# Editing a minibinder against a cyclic nucleotide-binding domain protein

The target was a cyclic nucleotide-binding domain protein.

Target sequence: MGLLGNELAFAQALTAQEREGVMALGNPKHFAADAHLLTEGDRSQHVLIVVRGWVTVSVATDRGATRLILGLRGPGELLGEMAALDPHPRSATVRALGPTQAQVIAGDAFRRFLAEHPRVSGLVIRQLTFRLRSADQERSALASLTVLQRLAGRLTELSGSGGAPRGPYAPPAPPALSAPAARPGSSVVQLAQDELAASIGATREAVAKSLRLLRTQRIVRTGNRVVEILDPDLLALLADGHTDTEAQQA

Starting binder: MSISEEIEEAADELEELAERAKKSDSPTRKAIKRSIVQLARFLQALADENGTEDQADPKSRLERMLARL

Backbone model:
């Protein structure tokens, strides 16, 4: 899944007994769209496992002008585990893209679980190193959260608006012969990356970074002057995130 | 693979990444450097929690790496 390549998410890599054991340590919690599961700088130490929904992981730049996305996390993925063993202020903000459910586990309970289950500790190590190497492989450049959200919104608009423009004199829609009203929109957007960049007020380089993240997460596939949407539901969740505001730009 | 071996393999990866991170002031590289430091400290804490006699080498190695960062 996503930055893990073809590796299983944390919870899926557990045995049934390990999964039952770790999930029993915590309690379910629901997060509304845009809610922070974790906020950069907080001193909490609890751990979360995503049960349903998707989240972004982001950090502020030293200059505070933008937030850089470290990754997307979905069902089964572990969050916040480093502070459970080495207390420090949260290093990143984790924000819900849409309605999200996670199991919340006290940090000391998670620490004890890892001490009792060396195989699970190894899985956590492997997951963390893979995430870090994957971020480094982005050639020292991570996607801007703001540009990613704008691009996702534009791609959703372009893929879902394949119909003709509607003017004040447009004829009534023809009667359905076989009920085509639920026909999905086009899954392919035929635009060059320069044109996409212009349409959202971003540089070509910024769009390229965001497209690479979307490809790595298997949300899109790119070709010459084309973007194919593979996961329109996750793309729409990314688009539904708030635009960058003065509070988030701080 | 033992937890000690897992920590040593992770330390190998962190050393490689840390050398690249020292060479750049870009905002992305600074974020990656902070993540490297945090993961190294996580590995030290994990070695402490599994503190058998055979865990000393990975912890010492991580301490030296952190001192260079």
């Amino acid at each position: 899944m996503g930055l893990l390549g073809n590796e299983l998410a944390f919870a899926q890599a557990l045995t049934a007994q390990e999964r039952e054991g770790v999930m029993a340590l915590g309690n379910p919690k629901h997060f509304a769209a845009d809610a922070h599961l974790l906020t950069e700088g907080d001193r909490s130490q609890h751990v979360l496992i995503v049960v349903r929904g998707w989240v972004t992981v982001s950090v502020a730049t030293d200059r505070g002008a933008t937030r850089l996305i470290l990754g997307l996390r979905g069902p089964g993925e572990l969050l916040g585990e480093m502070a459970a063993l080495d207390p420090h202020p949260r290093s990143a903000t984790v924000r819900a893209l849409g309605p999200t459910q996670a199991q919340v586990i006290a940090g000391d309970a998670f620490r004890r679980f890892l001490a009792e289950h060396p195989r699970v500790s190894g899985l956590v190590i492997r997951q963390l190193t893979f995430r870090l190497r994957s971020a480094d492989q982005e050639r020292s450049a991570l996607a801007s959260l703001t540009v990613l959200q704008r691009l996702a919104g534009r791609l959703t608009e372009l893929s879902g608006s394949g119909g003709a423009p509607r003017g004040p004199y447009a004829p009534p829609a023809p009667p359905a012969l076989s009920a085509p009203a639920a026909r999905p929109g086009s899954s392919v957007v035929q635009l060059a990356q320069d044109e996409l960049a212009a349409s959202i007020g971003a540089t070509r380089e910024a769009v390229a970074k965001s497209l690479r993240l979307l490809r790595t997460q298997r949300i899109v596939r790119t070709g010459n002057r084309v973007v194919e949407i593979l996961d329109p539901d996750l793309l729409a969740l990314l688009a539904d995130g708030h635009t960058d505001t003065e509070a988030q730009q701080a | 693979m033992s937890i000690s071996e897992e920590i040593e393999e992770a330390a190998d990866e962190l050393e490689e990444l840390a050398e690249r991170a020292k060479k750049s002031d870009s905002p992305t590289r600074k974020a990656i450097k902070r993540s490297i430091v945090q993961l190294a400290r996580f590995l030290q804490a994990l070695a402490d929690e599994n503190g058998t006699e055979d865990q000393a080498d990975p912890k010492s190695r991580l301490e030296r790496m952190l001192a260079r960062l």

Every structure and every change in binding described here came from prediction, not from measurement.

## Helix 1 and the loop that follows it

The first variant, Glu6→Gln in the binder's helix 1, was predicted to impair binding. Glu6 had rested against the target's Gly122 and formed a salt bridge with its Arg126. Glutamine kept the Gly122 contact but lost the bridge. Because the two side chains are nearly the same size, the missing charge was the likely cause. The starting design remained the incumbent, the best design so far and the basis for the next edit.

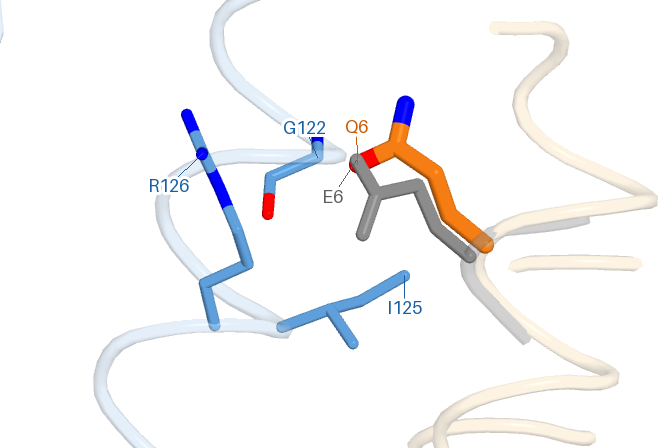
Glu6→Gln, with the old side chain in gray, the new one in orange, and the target's Gly122, Ile125 and Arg126 in blue. The close-ups each come from a single predicted structure, whose polar contacts are dashed; the text goes by what most predictions agree on, which may be fewer bonds.

Ser26→Asp left predicted binding about the same. Neither side chain made a lasting contact with the target from this loop position, so the added charge had no evident partner. The edit was not kept.

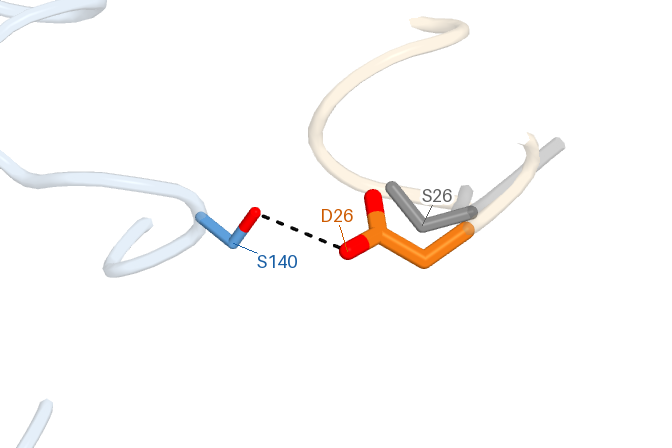
Ser26→Asp, shown with the target's Ser140.

Arg20→Tyr, in helix 1, was predicted to impair binding and was dropped. Arginine had formed a salt bridge with the target's Asp136. Tyrosine hydrogen-bonded to that aspartate and lay against it and neighboring Gln137, but the whole binder shifted. Helix 1 gained some contacts and lost others, and binder Ile36 parted from target Leu132. A neutral hydrogen bond in an altered pose apparently did not make up for the charge pair.

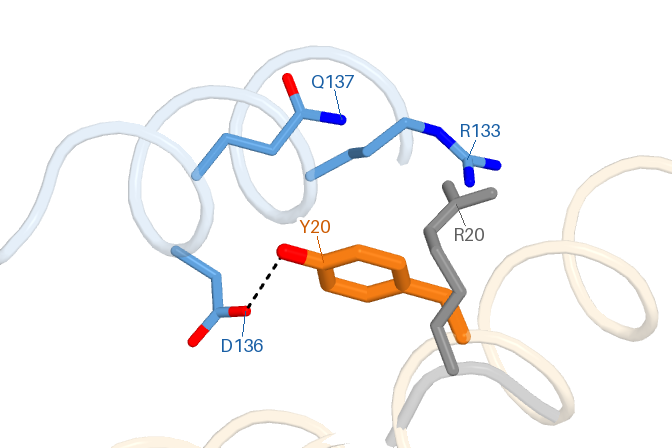
Arg20→Tyr with the target's Arg133, Asp136 and Gln137, the old binder overlaid on the new pose.

The prediction for Arg20→Ser was also impaired binding. The short serine made no stable target contact, and binder Ile36 again lost target Leu132. With both a large and a small neutral replacement faring worse, the bridge to the target's Asp136 seemed to matter, and Arg20 stayed.

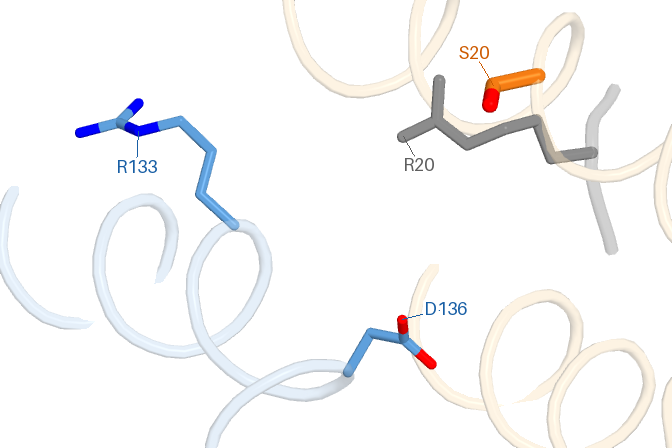
Arg20→Ser, shown with the target's Arg133 and Asp136.

## Along the face of helix 2

Ala31→Leu was predicted to improve binding, and this variant became the incumbent. Alanine had only grazed the target's Val59, while leucine grazed its Leu68, both of them strand residues. A longer nonpolar side chain plausibly suited this hydrophobic patch, though such faint contacts did not fully explain the gain.

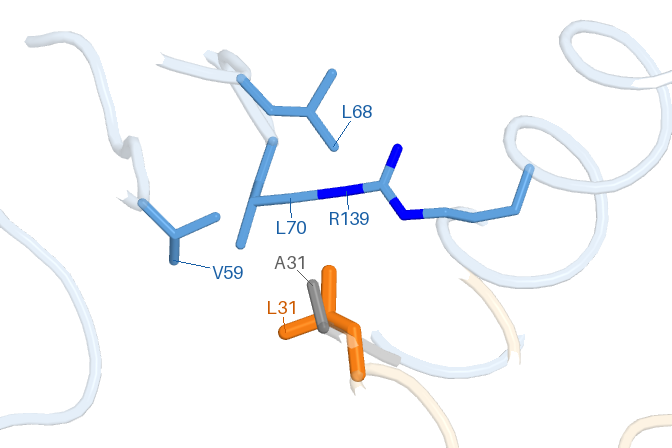
Ala31→Leu, shown with the target's Val59, Leu68, Leu70 and Arg139.

With Gln38→Glu, predicted binding improved again, and the edit was carried forward. Glutamine had brushed the target's Met82, Asp86, His88 and Ser91, whereas glutamate brushed only Met82 and Ser91. The gains appeared elsewhere: binder Leu31 settled against target Val59, binder Ile32 met target Ala135, and binder Arg41 formed a salt bridge with target Asp86. The benefit may therefore have been indirect, through the seating of the helix.

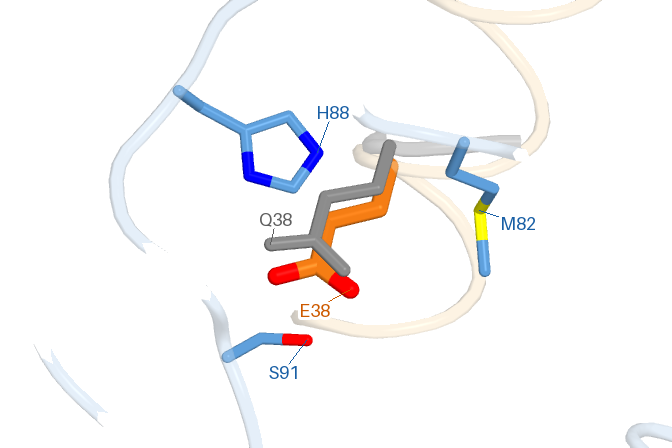
Gln38→Glu, shown with the target's Met82, His88 and Ser91.

Leu39→Ile made no appreciable difference to predicted binding and was set aside. Leucine had lain against the target's Leu128 and Thr129, and its isomer kept Leu128 but traded Thr129 for Leu132. Binder Ile32 and Ile36 also reached Leu132, and binder Glu13 hydrogen-bonded to Thr129, while binder Leu17 lost target Arg133. These exchanges seemed to balance out.

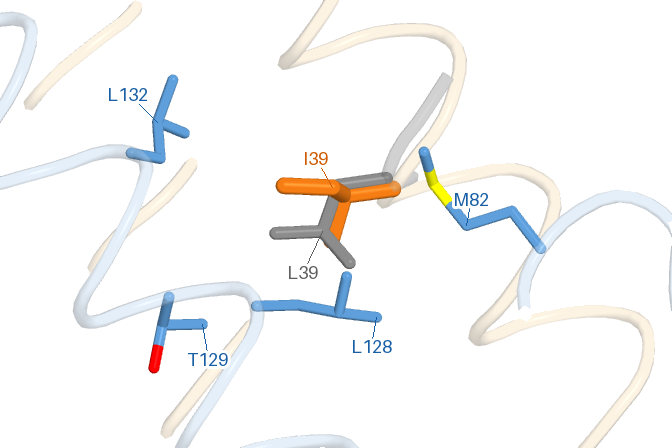
Leu39→Ile, shown with the target's Met82, Leu128, Thr129 and Leu132.

## The start of helix 1, with sites on helices 2 and 3

Glu6→Val + Pro58→Ala + Ser60→Ala was predicted to impair binding severely and was discarded. Valine touched the target's Gly122 and Ile125 but could not pair with its Arg126, and binder Ile32 lost target Ala135. Binder positions 58 and 60, in helix 3, had no persistent target contact before or after. This variant alone could not show which edit was responsible.

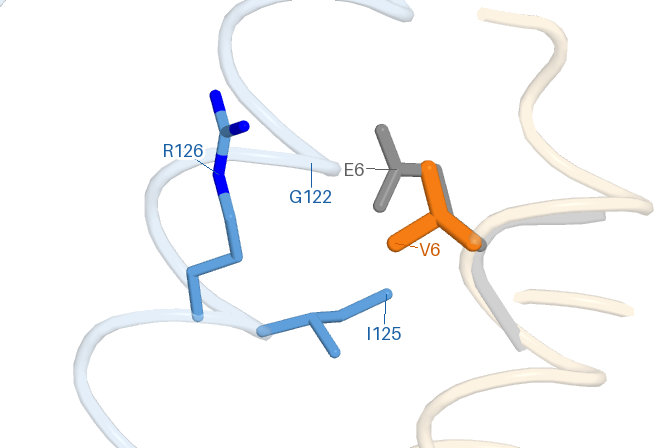
Glu6→Val from the combined variant, shown with the target's Gly122, Ile125 and Arg126.

On its own, Glu6→Val was likewise predicted to impair binding severely, so the helix 3 edits were not needed for a large loss. Valine met the target's Ile125 in place of Gly122 and Arg126. Binder Glu13 gained a hydrogen bond to target Thr129, but the binder's Leu17, Ile32 and Arg41 lost their respective links to the target's Arg133, Ala135 and Asp86. As with glutamine, giving up the Arg126 bridge appeared costly. The incumbent stood.

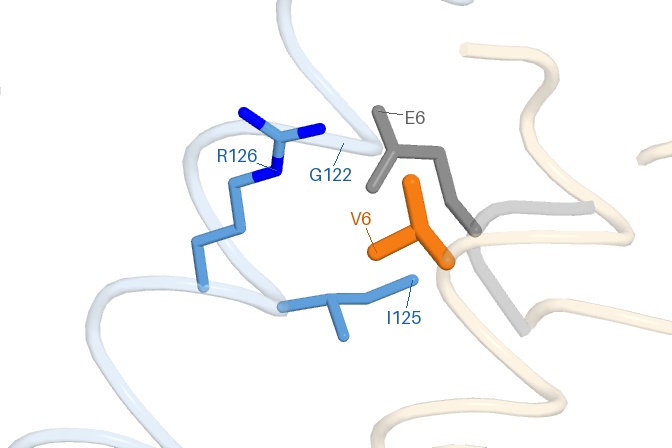
Glu6→Val alone, shown with the target's Gly122, Ile125 and Arg126.

Glu6→Val + Leu43→Met + Asn50→Met was predicted to improve binding, and all three edits entered the incumbent. Valine lay against the target's Gly122 and Ile125, still without the salt bridge. In helix 2, Met43 kept leucine's contact with target Ile125, and Met50 reached target Ala115 and Pro118, where asparagine had made no lasting contact. Elsewhere, binder Glu13 met target Thr129, and binder Ile32 and Ser35 met target Leu132, although the contact with target Ala135 and the bridge to target Asp86 were lost.

Methionine is long, flexible and nonpolar, so new hydrophobic contact could have outweighed the cost at position 6. Neither methionine was tried alone, however, and the credit belonged to the combination. An edit that was damaging by itself could still be part of a better design.

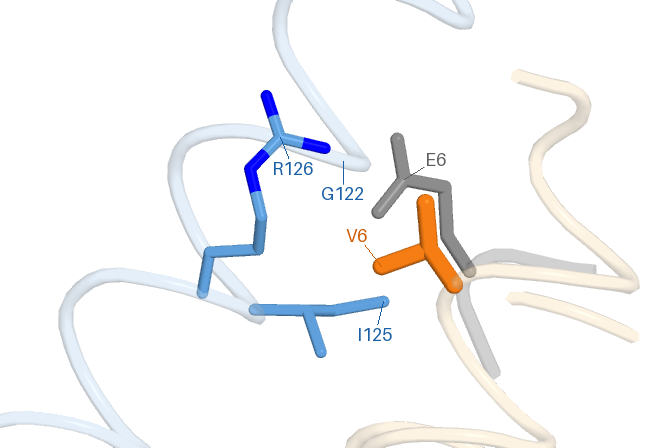
Glu6→Val from the variant with Leu43→Met + Asn50→Met, shown with the target's Gly122, Ile125 and Arg126.

## The center and edge of the helix 2 surface

Leu39→Asn was predicted to impair binding and was not kept. Where leucine had sat firmly against the target's Leu128 and Thr129, asparagine only skimmed those residues, Met82 and Leu132. The binder's Glu13, Ile32 and Glu49 lost contacts too. A polar amide gives up favorable interactions with water when buried, and this largely nonpolar surface probably offered little in return.

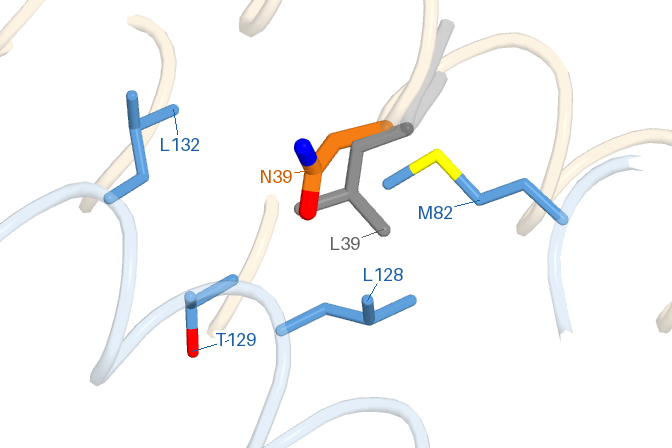
Leu39→Asn, shown with the target's Met82, Leu128, Thr129 and Leu132.

Tried on the newer incumbent, Leu39→Ile again left predicted binding essentially unchanged. Isoleucine kept the target's Leu128 and exchanged its Thr129 for Leu132. Binder Glu13 switched to a hydrogen bond with Thr129, and binder Glu38 settled against target Met82. Leucine stayed, but the contrast with asparagine suggested that nonpolar character mattered more here than exact branching.

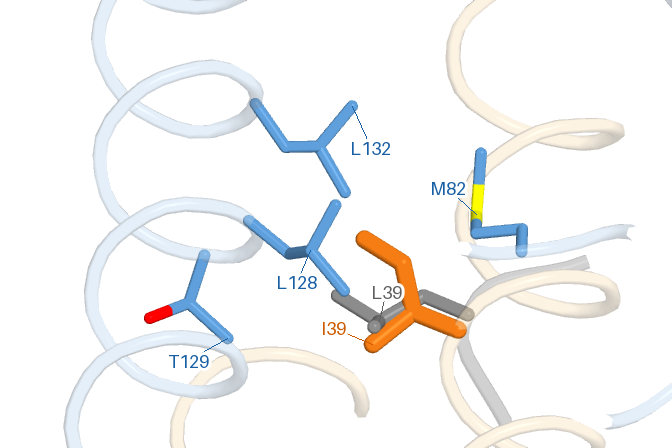
Leu39→Ile in this later variant, shown with the target's Met82, Leu128, Thr129 and Leu132.

For Ile32→Thr, the prediction was little change in binding, and isoleucine was retained. It had rested on the target's Leu132 and Asp136, whereas the smaller, more polar threonine made only glancing contact with Asp136 and Arg139. The contacts did not explain why this loss was tolerated.

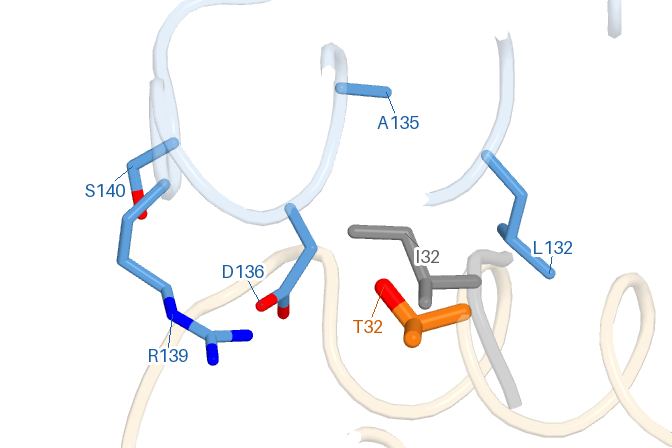
Ile32→Thr, shown with the target's Leu132, Ala135, Asp136, Arg139 and Ser140.

Phe42→Tyr was predicted to impair binding and was rejected. Phenylalanine had nestled among the target's Glu81, Met82, Leu85, Val124 and Leu128, and tyrosine lost Glu81 and Met82. Binder Glu49 and Met50 also came away from target Ala115, as did binder Ile32 from target Leu132. Tyrosine adds only a hydroxyl, so this mostly hydrophobic pocket probably lacked either room or a polar partner for it.

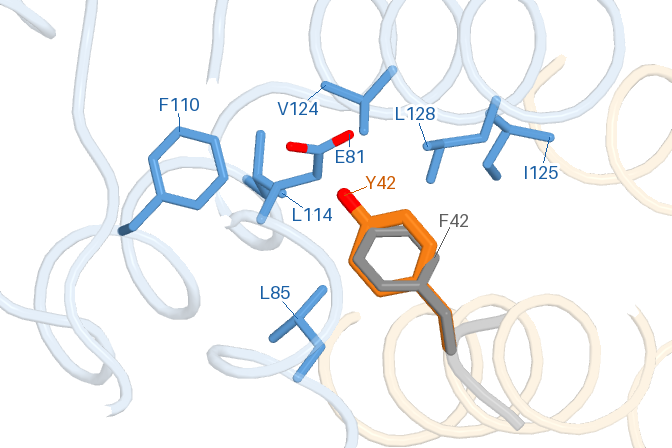
Phe42→Tyr, shown with the target's Glu81, Leu85, Phe110, Leu114, Val124, Ile125 and Leu128.

Predicted binding stayed about level with Arg29→Gln, which was not adopted. Arginine's salt bridge to the target's Asp136 gave way to light contact with Asp136 and Ser140. This bridge may have been dispensable because binder Arg20 paired with the same aspartate.

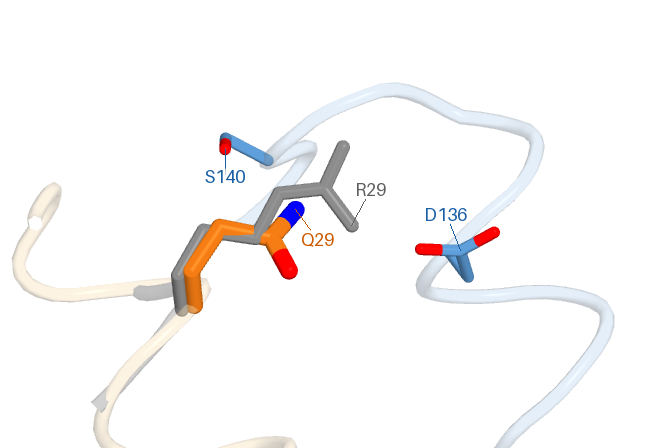
Arg29→Gln, shown with the target's Asp136 and Ser140.

## The interface as a whole

The best design carried Glu6→Val + Ala31→Leu + Gln38→Glu + Leu43→Met + Asn50→Met. Together these edits were predicted to improve binding greatly over the start, and the interface was modelled with confidence.

Final binder: MSISEVIEEAADELEELAERAKKSDSPTRKLIKRSIVELARFMQALADEMGTEDQADPKSRLERMLARL

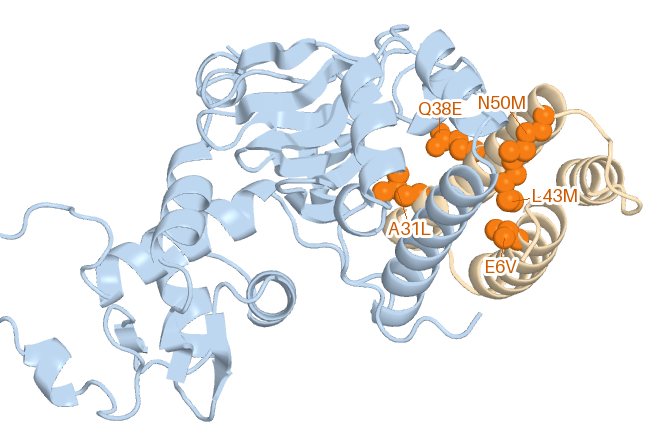
The final complex, with the target in pale blue, the binder in pale orange, and side chains that differ from the start as orange spheres.

The predictions favored a binder with a nonpolar helix 2 face against the target's Leu85, Val124, Ile125, Leu128 and Leu132. At its center, they preferred phenylalanine to tyrosine at binder position 42, and leucine or isoleucine to asparagine at 39. They also favored leucine at 31, near the target's strands, glutamate at 38, and methionines at 43 and 50 together with valine at 6, a set that extended the contact to the target's Ala115 and Pro118.

Around that core, the predictions favored keeping binder Arg20 opposite target Asp136, while binder positions 26, 29 and 32 tolerated the polar replacements tried. They argued against adding polar groups at 39 or 42, neutralizing position 20, or giving up the bridge from binder Glu6 to target Arg126 without compensating edits elsewhere.